Side-chain changes in a nanobody modelled against a Helicobacter FeoA-like protein

The target was the ferrous iron transporter FeoA-like domain-containing protein from Helicobacter, possibly a single domain of it: MLFKSTNKDSEQRIKMTLYDCNLGEECKIVRCDTQDNALKDRFISFGIVKDKVCRVVSHSINHLAVAVIIEGTQVALRDSEAKLIIVEPIK

The starting nanobody, numbered sequentially like the target, was: DVQLQASGGGSVQAGGSLRLSCVASQNLSDDWRLGWYRQVPGSQRERVALIADDRTNYAGSVEGRFTISRDNAKNSIYLQMNNLKPEDSAVYYCRAHDPDSYWGQGTQVTVSS

Structure prediction before any mutation:
Amino acid sequence: MLFKSTNKDSEQRIKMTLYDCNLGEECKIVRCDTQDNALKDRFISFGIVKDKVCRVVSHSINHLAVAVIIEGTQVALRDSEAKLIIVEPIK
Amino acid sequence: DVQLQASGGGSVQAGGSLRLSCVASQNLSDDWRLGWYRQVPGSQRERVALIADDRTNYAGSVEGRFTISRDNAKNSIYLQMNNLKPEDSAVYYCRAHDPDSYWGQGTQVTVSS
């Protein structure tokens, strides 16, 4: 066995993108992987900042958009934007 | 480009088991995010399980019933599905990601009640 699970539970979680979150899952925002300052400012205006918890409430049928709730506010992101937001699952 | 071939789907009664396999066309590095996803027609694709290195993640609906694993010598990813339920019926896709995503063609799983 390569790891003891009891001492590494938070480290056993794989970091993923917001695009990978399933409906109803809660995920904690780790960082945003972009050098585009306008996009960073857009994310900050939505409350997409480190350590905030988000929950995905819908994906478009064609996976072009993701709707998430952050601190009680629903925001919509393009799938390309959701792929830039690094999260880790809480549950 | 990495090409993935998923297999092992089929029809089973509820409570049954299936093992899905996914063979990659080349070696997959341990730090790649590998996984299984599923989709019912007309619905959104959902993450079922991920593995990177020796770390795993499961969707809550399958935790305790499904196990993801990898065999690097065979360039393969597996999904052991136990205690299957009708709501597990879907097309299952394997995925390899680092940094680009590569998807398998999918394998149908049908669980009858």

All structures and binding effects described here are model predictions, and experiments might show something different.

The first design carried R55->K in CDR2, and predicted binding was about the same. Arginine had rested against target E11 and Q12, whereas lysine lay against Q12 and I14. The long, positively charged side chains appeared interchangeable here, and the starting sequence remained the template.

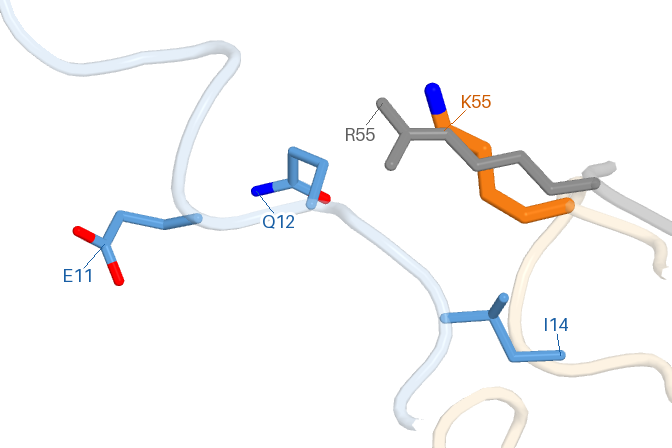
R55->K beside target E11, Q12 and I14, with the old side chain gray, the new one orange and target residues blue. Each close-up shows one of several predicted models, with close polar atoms joined by dashes; the description keeps to bonds found in a majority of the models.

With D100->G in CDR3, the design underperformed in silico. The aspartate had made no lasting contact with the target, yet the variant could not be docked with confidence. Glycine may have loosened the loop, although the contacts offered no explanation. D100 was retained.

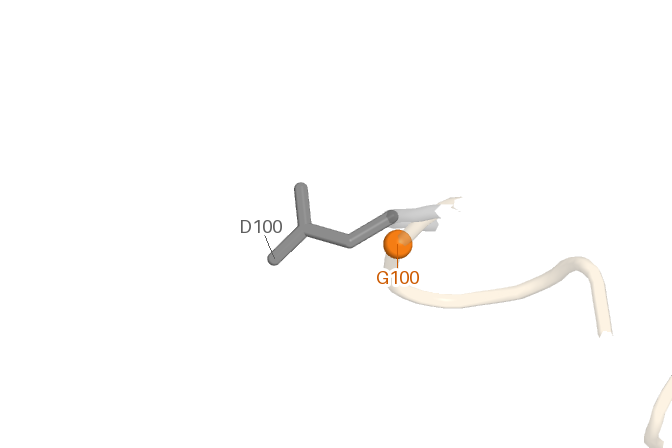
D100->G laid onto the earlier pose, with no target residue close enough to draw.

T56->S in CDR2 left predicted binding essentially unchanged. Threonine had only grazed target Q12 and I14, and serine still grazed I14. The missing methyl group seemed to matter little, and the template kept threonine.

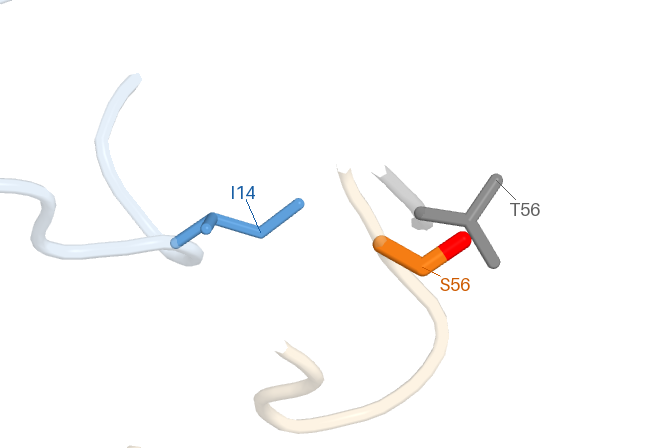
T56->S beside target I14.

D54->G, also in CDR2, performed on a par with the template in silico. Neither residue engaged the target consistently, so removing the carboxylate broke no interaction. The change was not adopted.

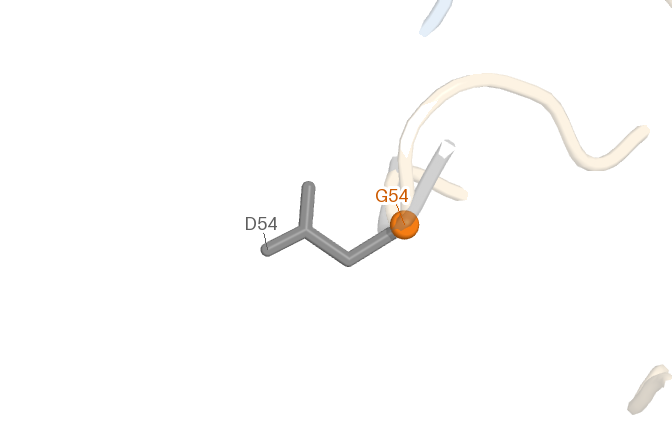
D54->G with the old binder laid onto the new pose and no target residue in range.

Predicted binding was weaker after A59->R in CDR2. Alanine had sat at the edge of the interface, just reaching target N22 and E25, and with arginine the model found no reliable placement. A salt bridge to E25 might have seemed attainable, but the long side chain perhaps did not fit. Alanine stayed.

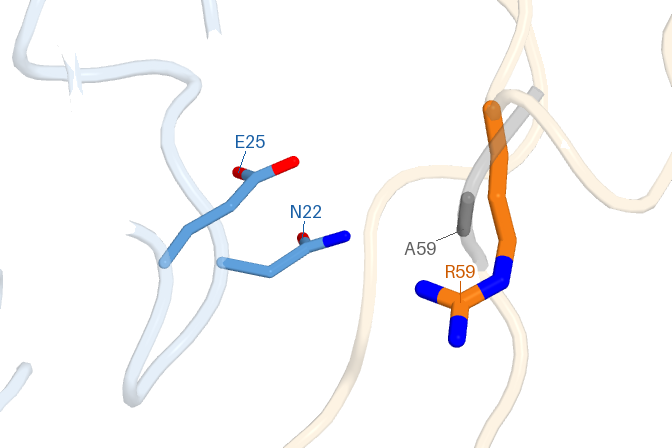
A59->R beside target N22 and E25.

The CDR2 change A52->Q made no appreciable difference to predicted binding. Glutamine leaned on target I14 as alanine had, and its amide found no hydrogen-bonding partner on the target. The template was left alone.

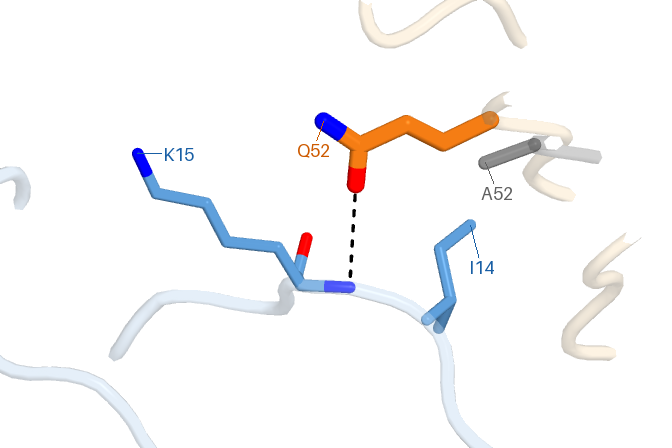
A52->Q beside target I14 and K15.

A59->S roughly matched the template in silico and was set aside. Serine kept the same marginal contact with target N22 and E25. Together with the arginine result, this suggested that the position accepted small side chains, polar or not.

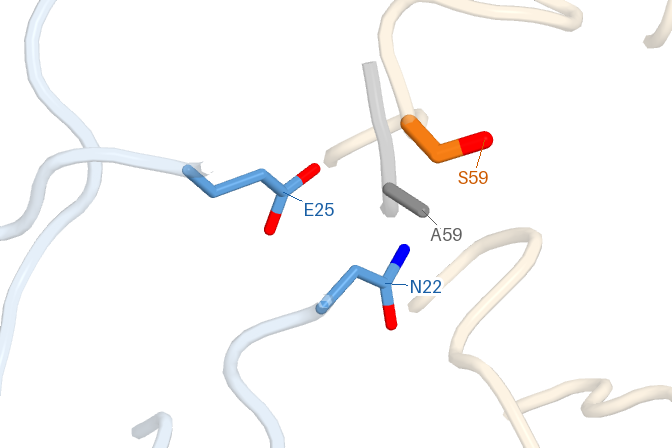
A59->S beside target N22 and E25.

The design with T56->I outperformed the template in silico. Threonine had brushed target Q12 and I14, but isoleucine had no persistent contact, and the whole pose shifted. Binder A52 moved from target I14 to K15, binder D54 formed a salt bridge with target R13, and framework Q44 gained a hydrogen bond to the backbone of target S60. The benefit therefore seemed indirect, perhaps arising from a different seating of CDR2. This design became the template.

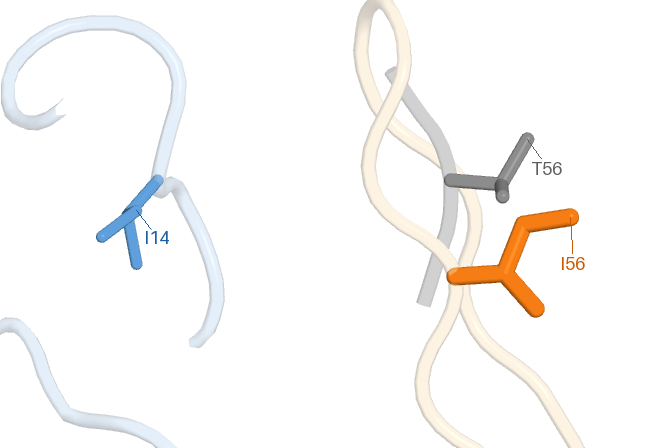
T56->I beside target I14.

N57->T in CDR2 gave weaker predicted binding and was dropped. Both asparagine and threonine lay against target M16 and P89, so the contacts did not account for the difference. Threonine branches close to the backbone and may have suited the local conformation less well.

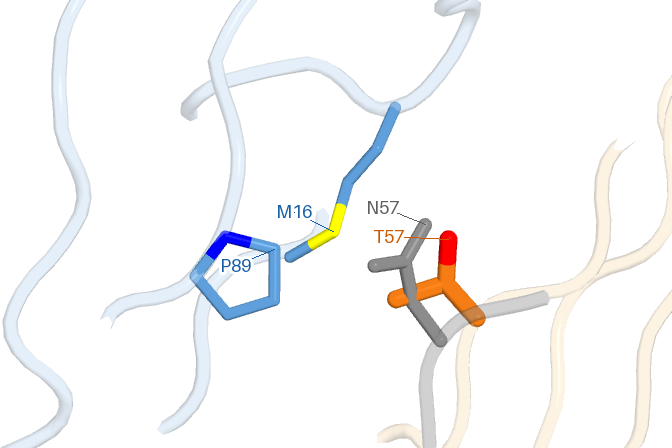
N57->T beside target M16 and P89.

With A52->N, predicted binding was far weaker. Alanine now rested on target K15, and asparagine left the complex without a dependable pose. Glutamine had been tolerated before the shift, so size alone was an unlikely cause. The new pose may have left less room, or the shorter asparagine may have been unable to swing its amide clear. The template kept A52.

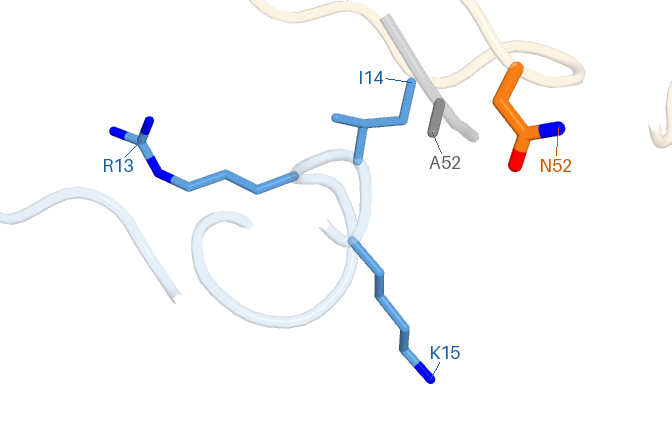
A52->N beside target R13, I14 and K15.

R55->Y strengthened predicted binding. In this template arginine had touched only target R13, whereas tyrosine lay along R13, I14, K15, M16 and E88 and hydrogen-bonded to E88. The ring probably suited the nonpolar parts of these side chains, and it removed a positive charge from beside R13 and K15. Elsewhere, binder R33 reached target T17, E63 formed a salt bridge with target K91, and S101 hydrogen-bonded to target K83, while binder Q44 lost its bond to S60 and N57 left M16. The tyrosine was carried forward.

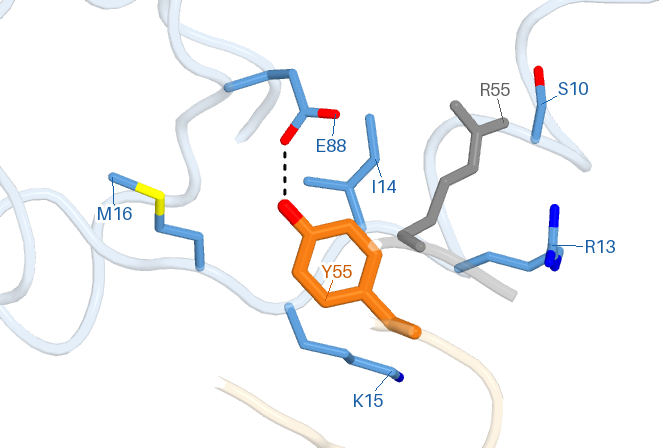
R55->Y beside target S10, R13, I14, K15, M16 and E88.

The next design combined D31->N and R33->K in CDR1 with S101->I in CDR3, and it outperformed the template in silico. Position 31 stayed clear of the target with either residue. Lysine at 33 preserved arginine's hydrogen bond to the backbone of target K15, packed against K15 instead of T17, and added a salt bridge with target D20. Isoleucine at 101 traded serine's hydrogen bond to target K83 for packing on the ring of target Y19, a natural partner for a hydrophobic side chain.

Neighbouring contacts adjusted as well. Binder L50 settled against target D20, D54 packed against target R13, and Q44 moved its hydrogen bond from the backbone of target H59 to the side chain. Binder Y37 lost its hydrogen bond to D20, and R95 its packing on Y19. The salt bridge and the hydrophobic contact were both plausible sources of the gain, but no change was tested alone. All three entered the template.

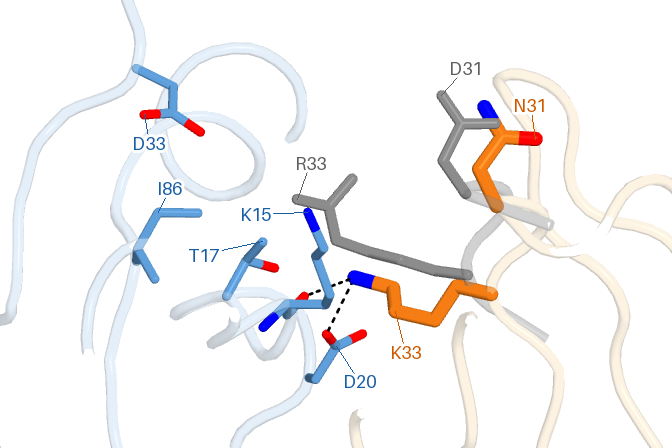
R33->K and D31->N with target K15, T17, D20, D33 and I86.

When D54->G was made in this template, predicted binding hardly moved. This time the aspartate had been packed against target R13 and salt-bridged to it, and glycine lost both interactions. The ion pair apparently contributed little, as is common for those exposed to solvent. D54 remained in place.

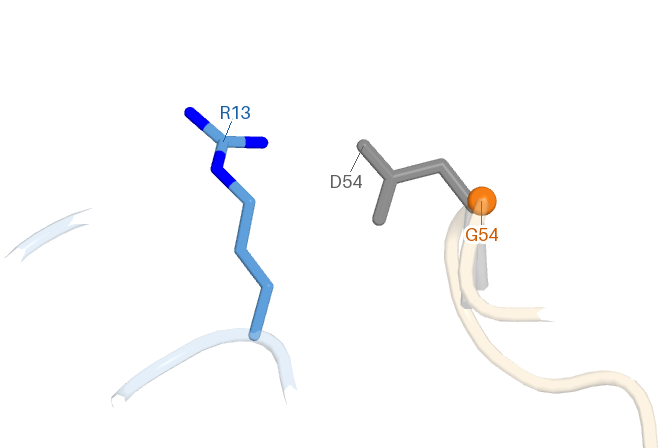
D54->G beside target R13.

H97->A in CDR3 was about neutral in silico. Histidine had made only glancing contact with target K83, and alanine made no regular contact, which suggested that the ring was peripheral. The template was unchanged.

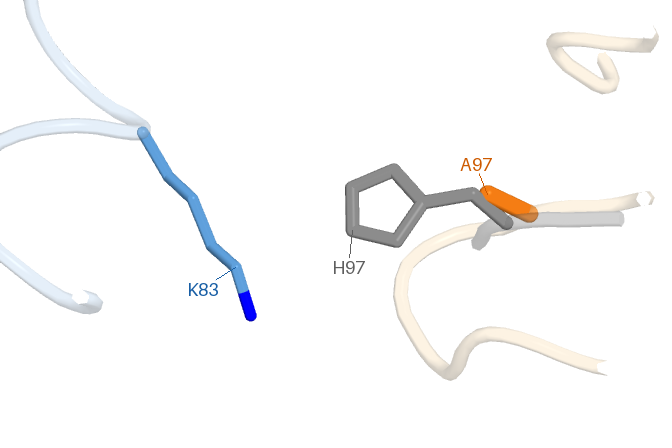
H97->A beside target K83.

A design combining K33->R, D54->G and Y55->R underperformed by a wide margin in silico. It replaced the lysine that held target K15 and D20, the aspartate paired with target R13, and the tyrosine spanning R13 to M16 and E88, and no credible pose emerged. Since D54->G alone had been harmless and tyrosine had earlier beaten arginine, losing Y55 was a likely contributor. The changes also made CDR2 more positive opposite target R13 and K15. Their shares could not be separated, and none was kept.

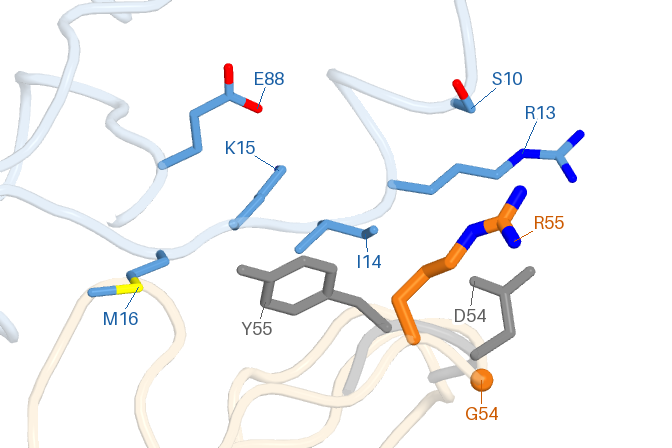
Y55->R and D54->G with target S10, R13, I14, K15, M16 and E88.

Reverting I56->T left predicted binding much as it was. Neither residue held a contact with the target. Isoleucine had helped earlier, but the later changes may have been enough to hold the pose without it. The template retained I56.

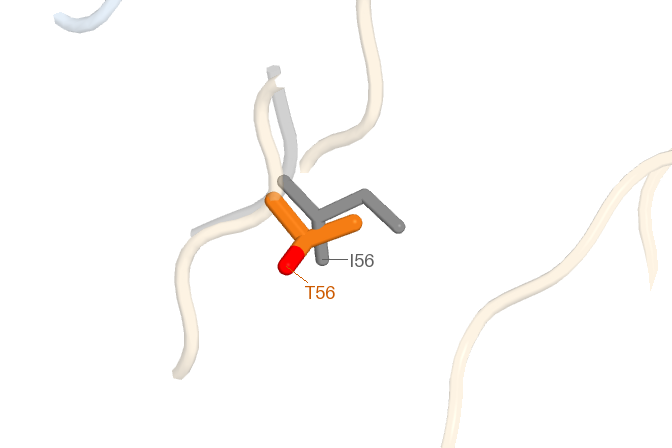
I56->T, with no target residue near enough to draw.

The best design overall thus carried D31->N, R33->K, R55->Y, T56->I and S101->I. Its modelled interface was confident, and its predicted binding was far stronger than that of the starting nanobody.

Its sequence was: DVQLQASGGGSVQAGGSLRLSCVASQNLSDNWKLGWYRQVPGSQRERVALIADDYINYAGSVEGRFTISRDNAKNSIYLQMNNLKPEDSAVYYCRAHDPDIYWGQGTQVTVSS

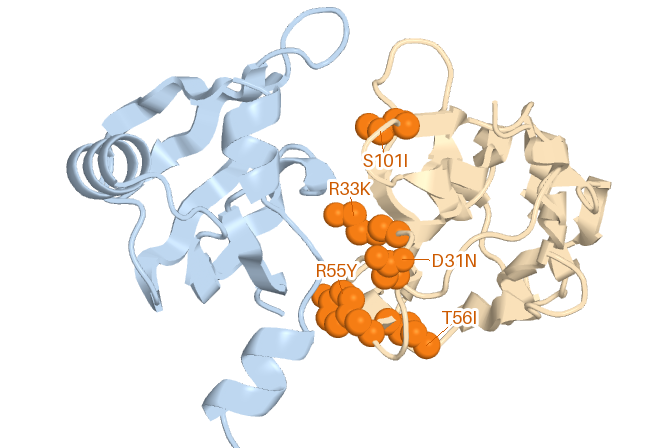
The final complex, with the target pale blue, the binder pale orange and side chains that differ from the start as orange spheres.

For this target, the predictions favored a tyrosine at binder position 55, covering the loop from R13 to M16 and hydrogen-bonding to E88. They also favored, as a set with N31, a lysine at 33 joining R95 at target D20 and a hydrophobic residue at 101 against target Y19. Further contacts came from positions that were never varied: R47 with target M16, D20, N22 and E25, L50 with M16 and D20, Q44 with H59, and E63 with K91. Alanine suited position 52, asparagine 57 and a small residue 59, while D54, I56 and H97 could each be replaced in the final template at little predicted cost. The predictions argued against asparagine at 52, threonine at 57, arginine at 59, glycine at 100, and the return of arginine at 33 and 55 together with glycine at 54.